# Mutating a nanobody against a MobA-like NTP transferase domain

The target is the MobA-like NTP transferase domain-containing protein from a Thermoprotei archaeon.

Target sequence: MYSLIVLAGGFSKRLSNVFKPLVRLKNKPLIEILLSNLNELFKEIIIVVKYYEQKKAIEKTLHYKTNITYVLDDKLFEDGPLVAMYSGAKKAHYHKLFITASDYPFLSAYVVKKLLEKLSDYEAVVPIWPNGYIEPLAASYKKMPLIKYSYEALMKGERRVRAPLNYMKTYYVNVYELTYTPEIVFHNINTEKDLMLAEKIIEKFSVGSSPNHPS

Starting nanobody, numbered sequentially along the chain: QVQLQESGGGLVQAGGSLRLSCAASGGSSSLNNMGWFRQAPGKEREFVAASIKLLDLTYYADSVRGRFTISRDNAKNTVYLEMNSLKPEDTAVYYCAATRFFSLPVGEPEEYDFWGQGTQVTVSS

All structures and binding effects described here are computed, not measured.

## Trial 1: Tyr59Ile/Arg100Tyr

Against the starting design, our first template, Tyr59Ile/Arg100Tyr is predicted to bind worse. The binder's Tyr59, in CDR2, rests on target Phe205, while Arg100, in CDR3, grazes target Glu40. The mutations remove an aromatic pairing and a positive charge near an acid, but the variant cannot be placed reliably, so neither loss can be singled out.

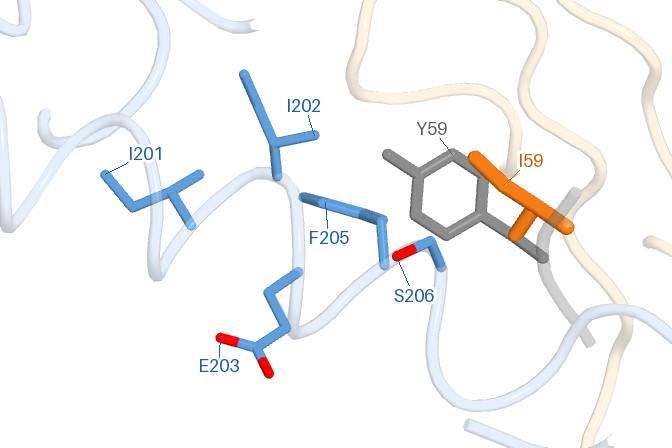
Tyr59Ile near target Ile202, Phe205 and Ser206, with the old side chain gray, the new one orange and target residues blue. These views use one predicted model apiece and draw its polar contacts as dashes; the text follows the consensus of the predictions, so the two can differ.

## Trial 2: Tyr59Phe/Leu104Lys

Here we examine Tyr59Phe/Leu104Lys, which diminishes predicted binding. The binder's Leu104, in CDR3, lies against target Phe106 and Ile184. A charge on that nonpolar patch is a plausible cost, although Tyr59 also loses its hydroxyl and there is no dependable model of the new contacts.

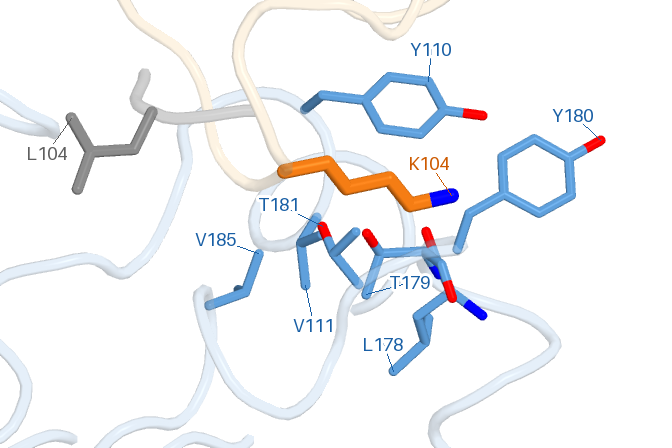
Leu104Lys, with the variant overlaid on the template's pose, shown with target Tyr110, Val111, Tyr180 and Val185.

## Trial 3: Leu57Tyr/Ser103Thr

The computed effect of Leu57Tyr/Ser103Thr on binding is negative. In the template, Leu57 of CDR2 meets target Ile202, and Ser103 of CDR3 just reaches target Ser108. Both replacements add bulk, so crowding is possible, but the variant's placement is too uncertain to show it.

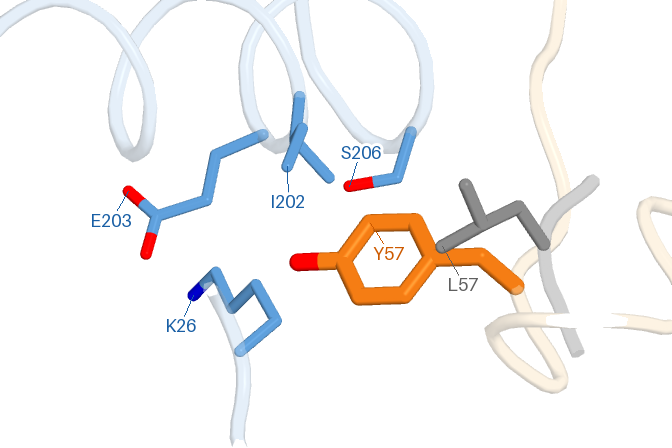
Leu57Tyr with target Lys26, Ile202, Glu203 and Ser206.

## Trial 4: Phe102Gly/Leu104Ser

The Phe102Gly/Leu104Ser variant looks like a worse binder than the template in the predictions, and it finds no convincing position on the target. The binder's Phe102 normally covers target Ile33 and Asn37, and Leu104 covers target Phe106 and Ile184. Glycine and serine probably leave CDR3 with too little nonpolar surface to bury.

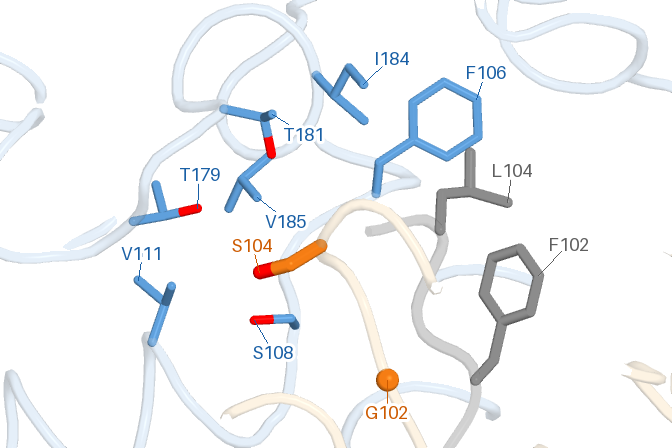
Phe102Gly/Leu104Ser, superposed on the template's pose, with target Phe106, Ser108, Ile184 and Val185.

## Trial 5: Ser103Leu/Glu111Ile

With Ser103Leu/Glu111Ile on the binder, predicted binding goes down. The template's Glu111, in CDR3, hydrogen-bonds to target Ser108 and leans on target Tyr110, while Ser103 brushes the same serine. Isoleucine's side chain cannot make that bond, which may matter, though the variant yields no trustworthy complex to inspect.

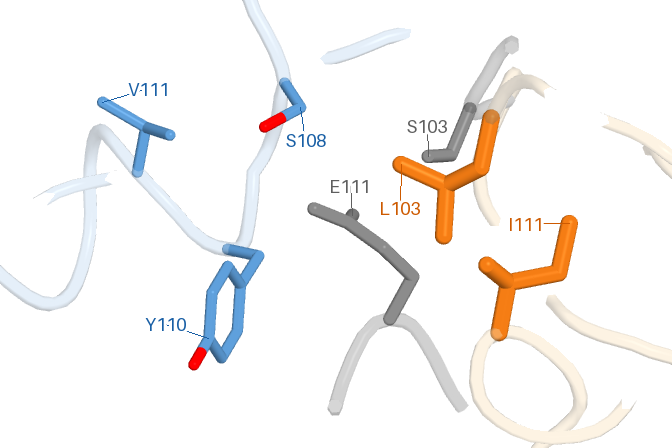
Ser103Leu/Glu111Ile with target Ser108, Tyr110 and Val111.

## Trial 6: Glu108Ile/Glu110Ile

Compared with the template, Glu108Ile/Glu110Ile comes out worse in predicted binding. In CDR3, Glu108 hydrogen-bonds to target Thr179 and Thr181 and to the backbone of Tyr180 and Thr181, while the binder's Glu110 lies against target Tyr110. The new arrangement is unresolved, but losing those polar interactions is a reasonable suspect. The starting design remains the template.

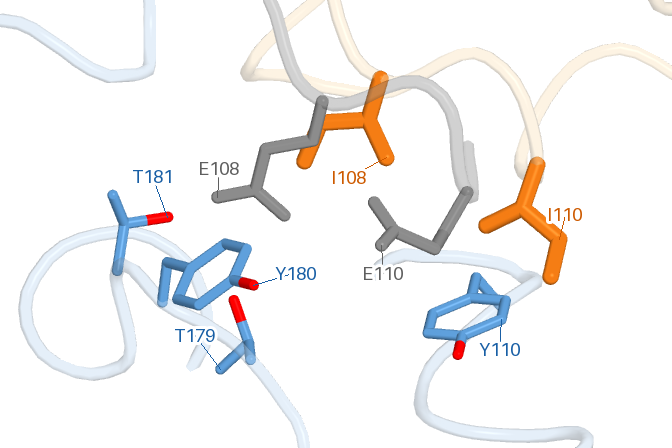
Glu108Ile/Glu110Ile with target Tyr110, Thr179, Tyr180 and Thr181.

## Trial 7: Leu55Phe/Phe101His

Next comes Leu55Phe/Phe101His, and predicted binding is enhanced. In CDR2, Leu55 reaches only target Lys28, whereas phenylalanine also spans Lys26, Ile33 and Ile202. In CDR3, His101 keeps the old ring's contacts with target Glu40 and Ala109, trades Leu41 for Asn37, and hydrogen-bonds to the Asn37 backbone.

The neighbouring Phe102 gains a main-chain hydrogen bond with target Ser36, while binder Asp113 loses its salt bridge to target Lys113. Broader packing and the new bonds apparently outweigh that loss, though the credit cannot be divided. Both mutations enter the template.

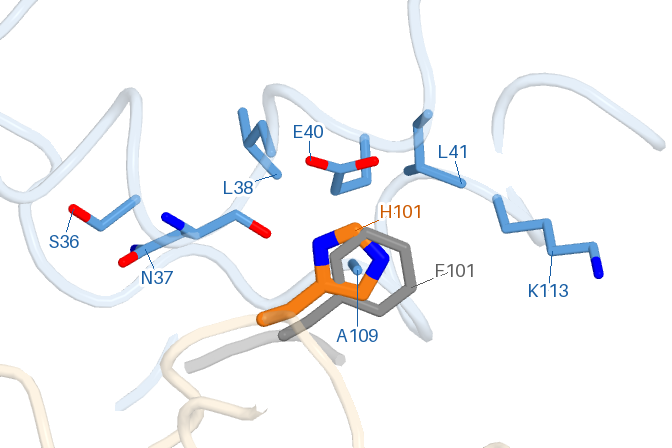
Phe101His with target Ser36, Asn37, Glu40, Leu41 and Ala109.

## Trial 8: Leu54Phe/Phe102Met

The effect of Leu54Phe/Phe102Met on modelled binding is positive. Leu54, in CDR2, touches target Lys28 and Ile33, and phenylalanine extends this footprint along the helix to Glu32 and Ser36. The binder's Met102 gives up target Ile33 and Phe106 but keeps Ser36, Asn37 and the main-chain hydrogen bond. The larger ring and flexible methionine may share this helix more comfortably, and both are carried forward.

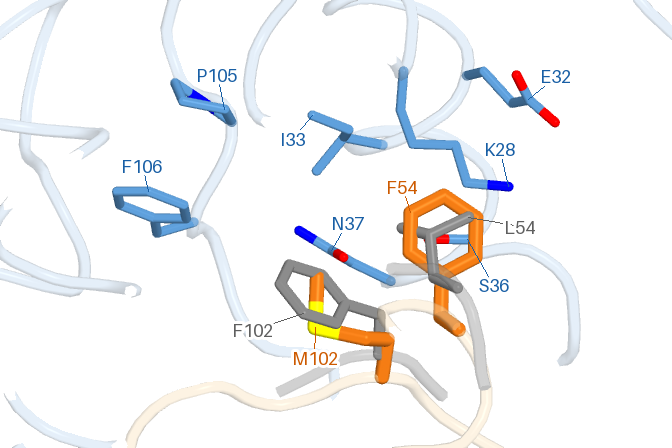
Leu54Phe/Phe102Met with target Lys28, Glu32, Ile33, Ser36, Asn37 and Phe106.

## Trial 9: Phe54Arg/Phe55Asp

The Phe54Arg/Phe55Asp variant is predicted to be a far worse binder than the template. Together, the two rings cover target Lys26, Lys28, Glu32, Ile33, Ser36 and Ile202. Charged partners might seem to suit the lysines and glutamate, yet no credible complex emerges. The likely lesson is that this patch offers mainly hydrocarbon, including the stems of its charged side chains.

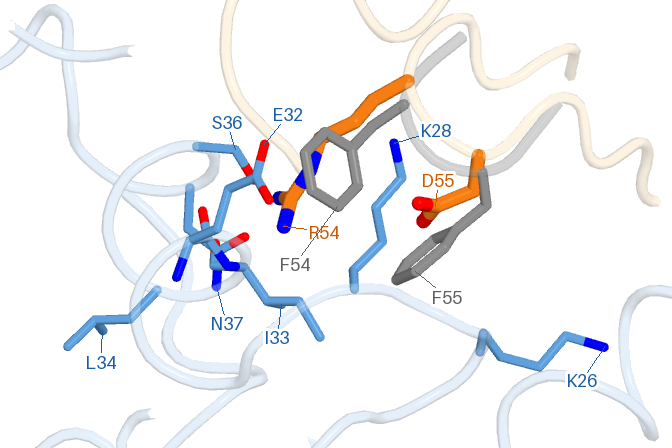
Phe54Arg/Phe55Asp, overlaid on the template's pose, with target Lys26, Lys28, Glu32 and Ile33.

## Trial 10: Phe55Val/Tyr59Trp

Putting Phe55Val/Tyr59Trp on the binder sends predicted binding sharply down. Valine is probably too short to bridge target Lys26, Lys28, Ile33 and Ile202 as Phe55 does. Tryptophan may also fit poorly where Tyr59 meets target Phe205 and Ser206. With the variant's orientation uncertain, both ideas remain inferences.

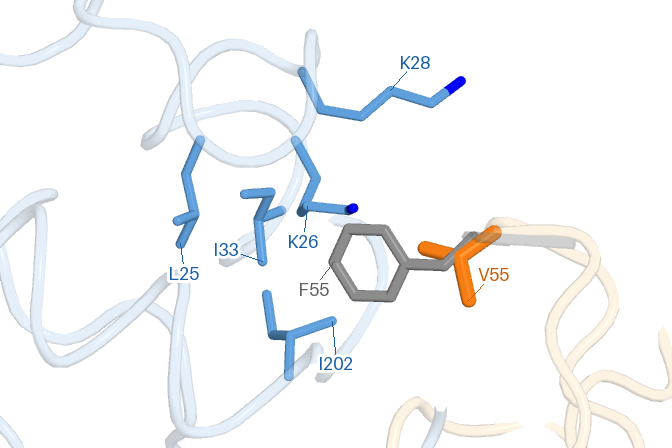
Phe55Val, with the variant superposed on the template's pose, beside target Leu25, Lys26, Lys28, Ile33 and Ile202.

## Trial 11: Phe54Glu/Met102Phe

Set against the template, Phe54Glu/Met102Phe is computed to bind worse. Glu54 retains only target Lys28, losing Glu32, Ile33 and Ser36. The restored Phe102 regains target Ile33 and Phe106 but lacks the main-chain bond to Ser36. Phenylalanine makes that bond in trial 7, so its loss here may reflect the changed surroundings more than the ring itself.

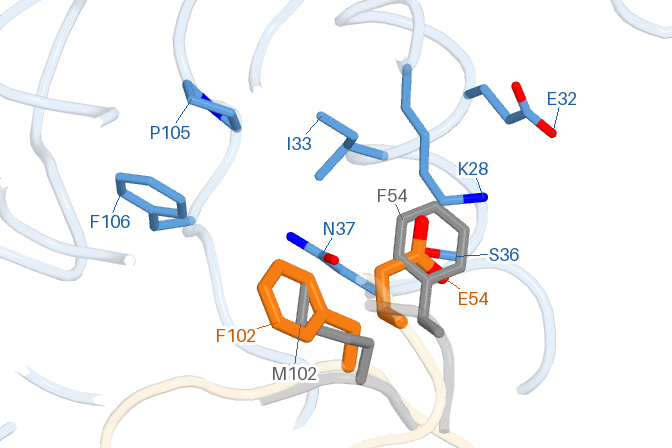
Phe54Glu/Met102Phe with target Lys28, Glu32, Ile33, Ser36, Asn37 and Phe106.

## Trial 12: Leu57Thr/Thr58Ala

Here we examine Leu57Thr/Thr58Ala, which leaves predicted binding essentially unaffected. Binder position 57 swaps a glancing contact with target Ile202 for packing against Ser206, and position 58, previously without a steady partner, skims target Phe205 and Ser206. Elsewhere, binder Glu108 gains a hydrogen bond to the target's Tyr180 backbone, while Phe55 loses target Lys28. These small exchanges seem to cancel, and the template is unchanged.

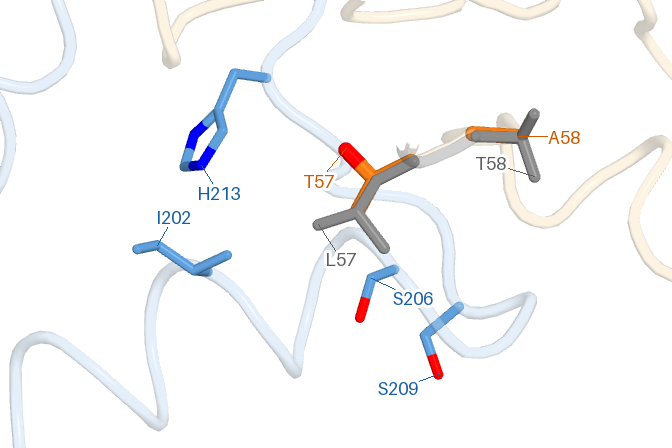
Leu57Thr/Thr58Ala with target Ile202, Ser206, Ser209 and His213.

## Trial 13: Pro105Ile/Glu110Trp

Pro105Ile/Glu110Trp has a positive effect on predicted binding. Pro105, in CDR3, only grazes target Thr181 and Val185, whereas isoleucine settles against Ile184 and Val185. The binder's Trp110 keeps the glutamate's contact with target Tyr110 and adds Tyr180.

In exchange, binder Leu104 loses target Ile184, and binder Glu111 loses target Tyr110. Matching aliphatic with aliphatic and aromatic with aromatic plausibly explains the net gain. Both mutations join the template.

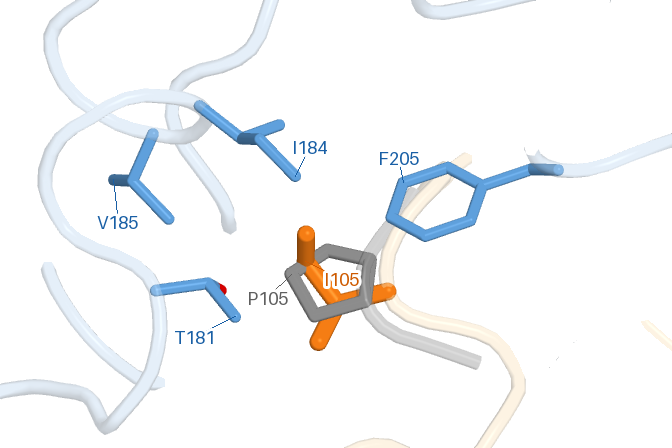
Pro105Ile with target Thr181, Ile184, Val185 and Phe205.

## Trial 14: Ser28Thr/Thr58Ile

As modelled, the Ser28Thr/Thr58Ile variant looks like neither a better nor a worse binder. Binder position 28, in CDR1, has no persistent target contact with either side chain. Thr58 brushes target Ser206, and isoleucine adds only faint contacts with Phe205 and Val207. Both sites appear peripheral, and neither mutation is kept.

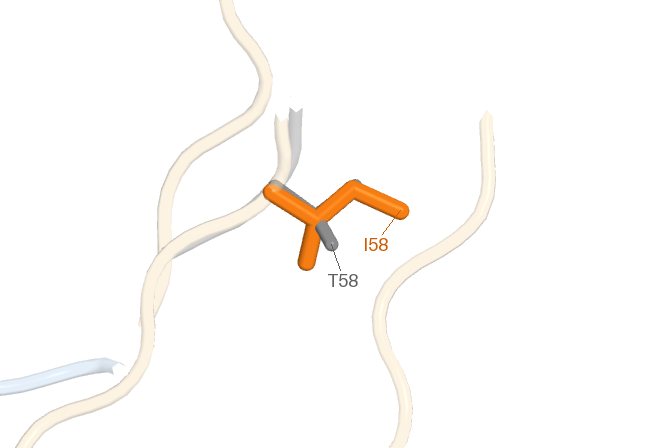
Thr58Ile, with no target residue near enough to be drawn.

## Trial 15: Tyr59Pro/Leu104Ile

With Tyr59Pro/Leu104Ile on the binder, predicted binding goes up. Pro59 keeps target Phe205 but loses Ser206 and the tyrosine's hydrogen bond to the Ile202 backbone. Ile104 keeps target Phe106 while releasing Ile202 and Phe205, and binder Ile105 loses target Val185.

These shrinking contacts do not explain the improvement. Proline and a β-branched residue might help the loops hold their bound shape, but that is conjecture. The pair is carried forward.

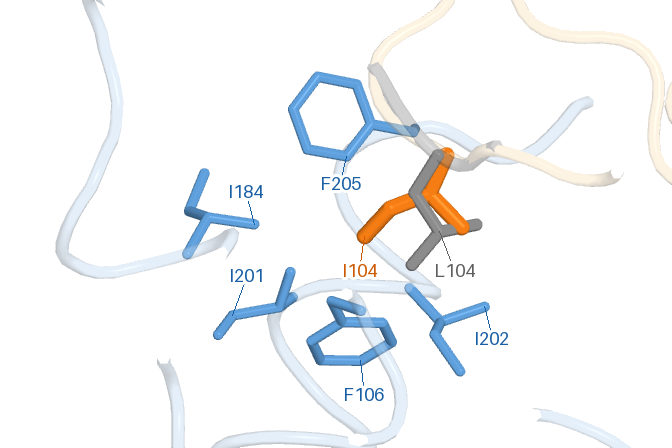
Leu104Ile with target Phe106, Ile184, Ile201, Ile202 and Phe205.

## Trial 16: Thr58Ser/His101Arg

Relative to the template, Thr58Ser/His101Arg is predicted to bind far worse. His101 hydrogen-bonds to the target's Asn37 backbone and nestles against Glu40, Leu41 and Ala109. Arginine touches only Asn39 and Ala109, without that bond, and binder Met102 loses target Asn37. Position 58 stays marginal, so a poor fit of the long, charged arginine is the likelier cause, though it is not tested alone.

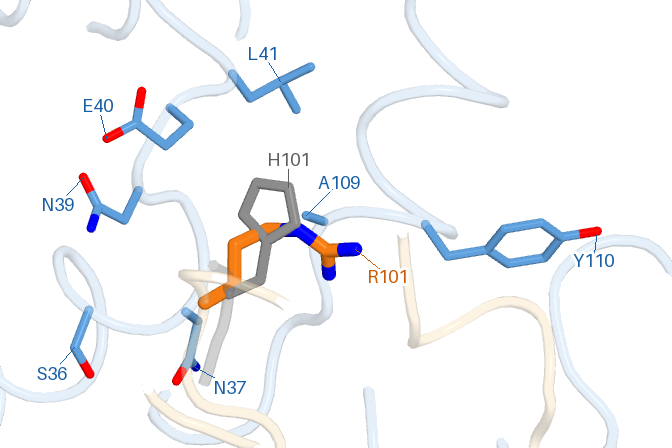
His101Arg with target Asn37, Asn39, Glu40, Leu41 and Ala109.

## Trial 17: Phe54Tyr/Arg100Trp

Here the pair is Phe54Tyr/Arg100Trp, and computed binding is diminished. Tyr54 preserves the phenylalanine's contacts and adds a hydrogen bond to target Glu32, while Trp100 rests on target Glu40 as arginine does. Binder Arg65 also reaches target Gly208, and His101 gains a bond to the target's Asn39 backbone.

The added contacts do not account for the decline. Desolvating the hydroxyl or removing a positive charge beside Glu40 could be costly. Neither mutation is kept.

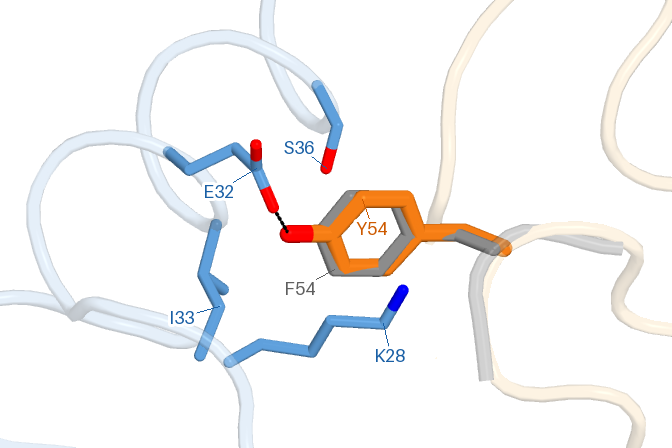
Phe54Tyr with target Lys28, Glu32, Ile33 and Ser36.

## The best design

The best design is the template from trial 15, carrying Leu54Phe/Leu55Phe/Tyr59Pro/Phe101His/Phe102Met/Leu104Ile/Pro105Ile/Glu110Trp. It is predicted to bind far better than the starting nanobody, and its interface is modelled with confidence.

Final sequence: QVQLQESGGGLVQAGGSLRLSCAASGGSSSLNNMGWFRQAPGKEREFVAASIKFFDLTPYADSVRGRFTISRDNAKNTVYLEMNSLKPEDTAVYYCAATRHMSIIVGEPWEYDFWGQGTQVTVSS

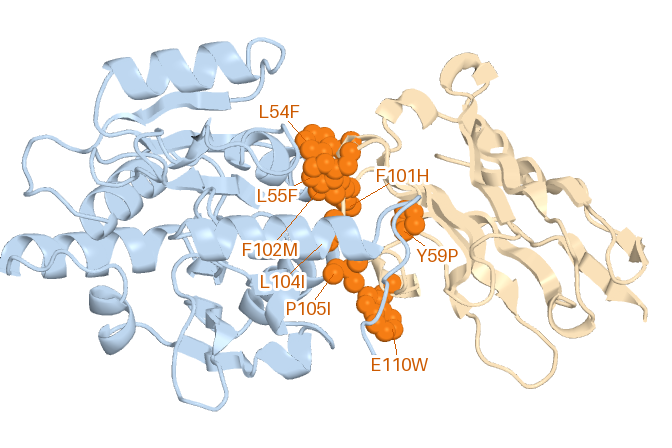
The whole final complex, with the target pale blue, the binder pale orange and side chains that differ from the start as orange spheres.

## What this target wants from a binder

The predictions favor broad nonpolar packing by CDR2 and CDR3, supported by hydrogen bonds to the target's backbone. Because the mutations come in pairs, preferences at single positions are inferred.

In CDR2, they favor phenylalanines at 54 and 55, spread over target Ile33, Lys28 and their neighbours. Proline at 59 is accommodated against target Phe205 when paired with Ile104, while position 58 seems to contribute little.

In CDR3, they favor a compact polar ring at 101, where histidine bonds to the target's Asn37 backbone, and methionine at 102, whose main chain pairs with target Ser36. Isoleucines at 104 and 105 suit target Phe106 and Ile184, and tryptophan at 110 spans target Tyr110 and Tyr180. The binder's Arg100 beside target Glu40, and its Glu111 bonded to target Ser108, appear worth preserving.

The predictions disfavor variants with charges at 54, 55 or 104, much smaller side chains at 55, 102 or 104, or arginine at 101. Extra contacts alone are an unreliable guide, since predicted binding can fall as they appear and rise as they vanish.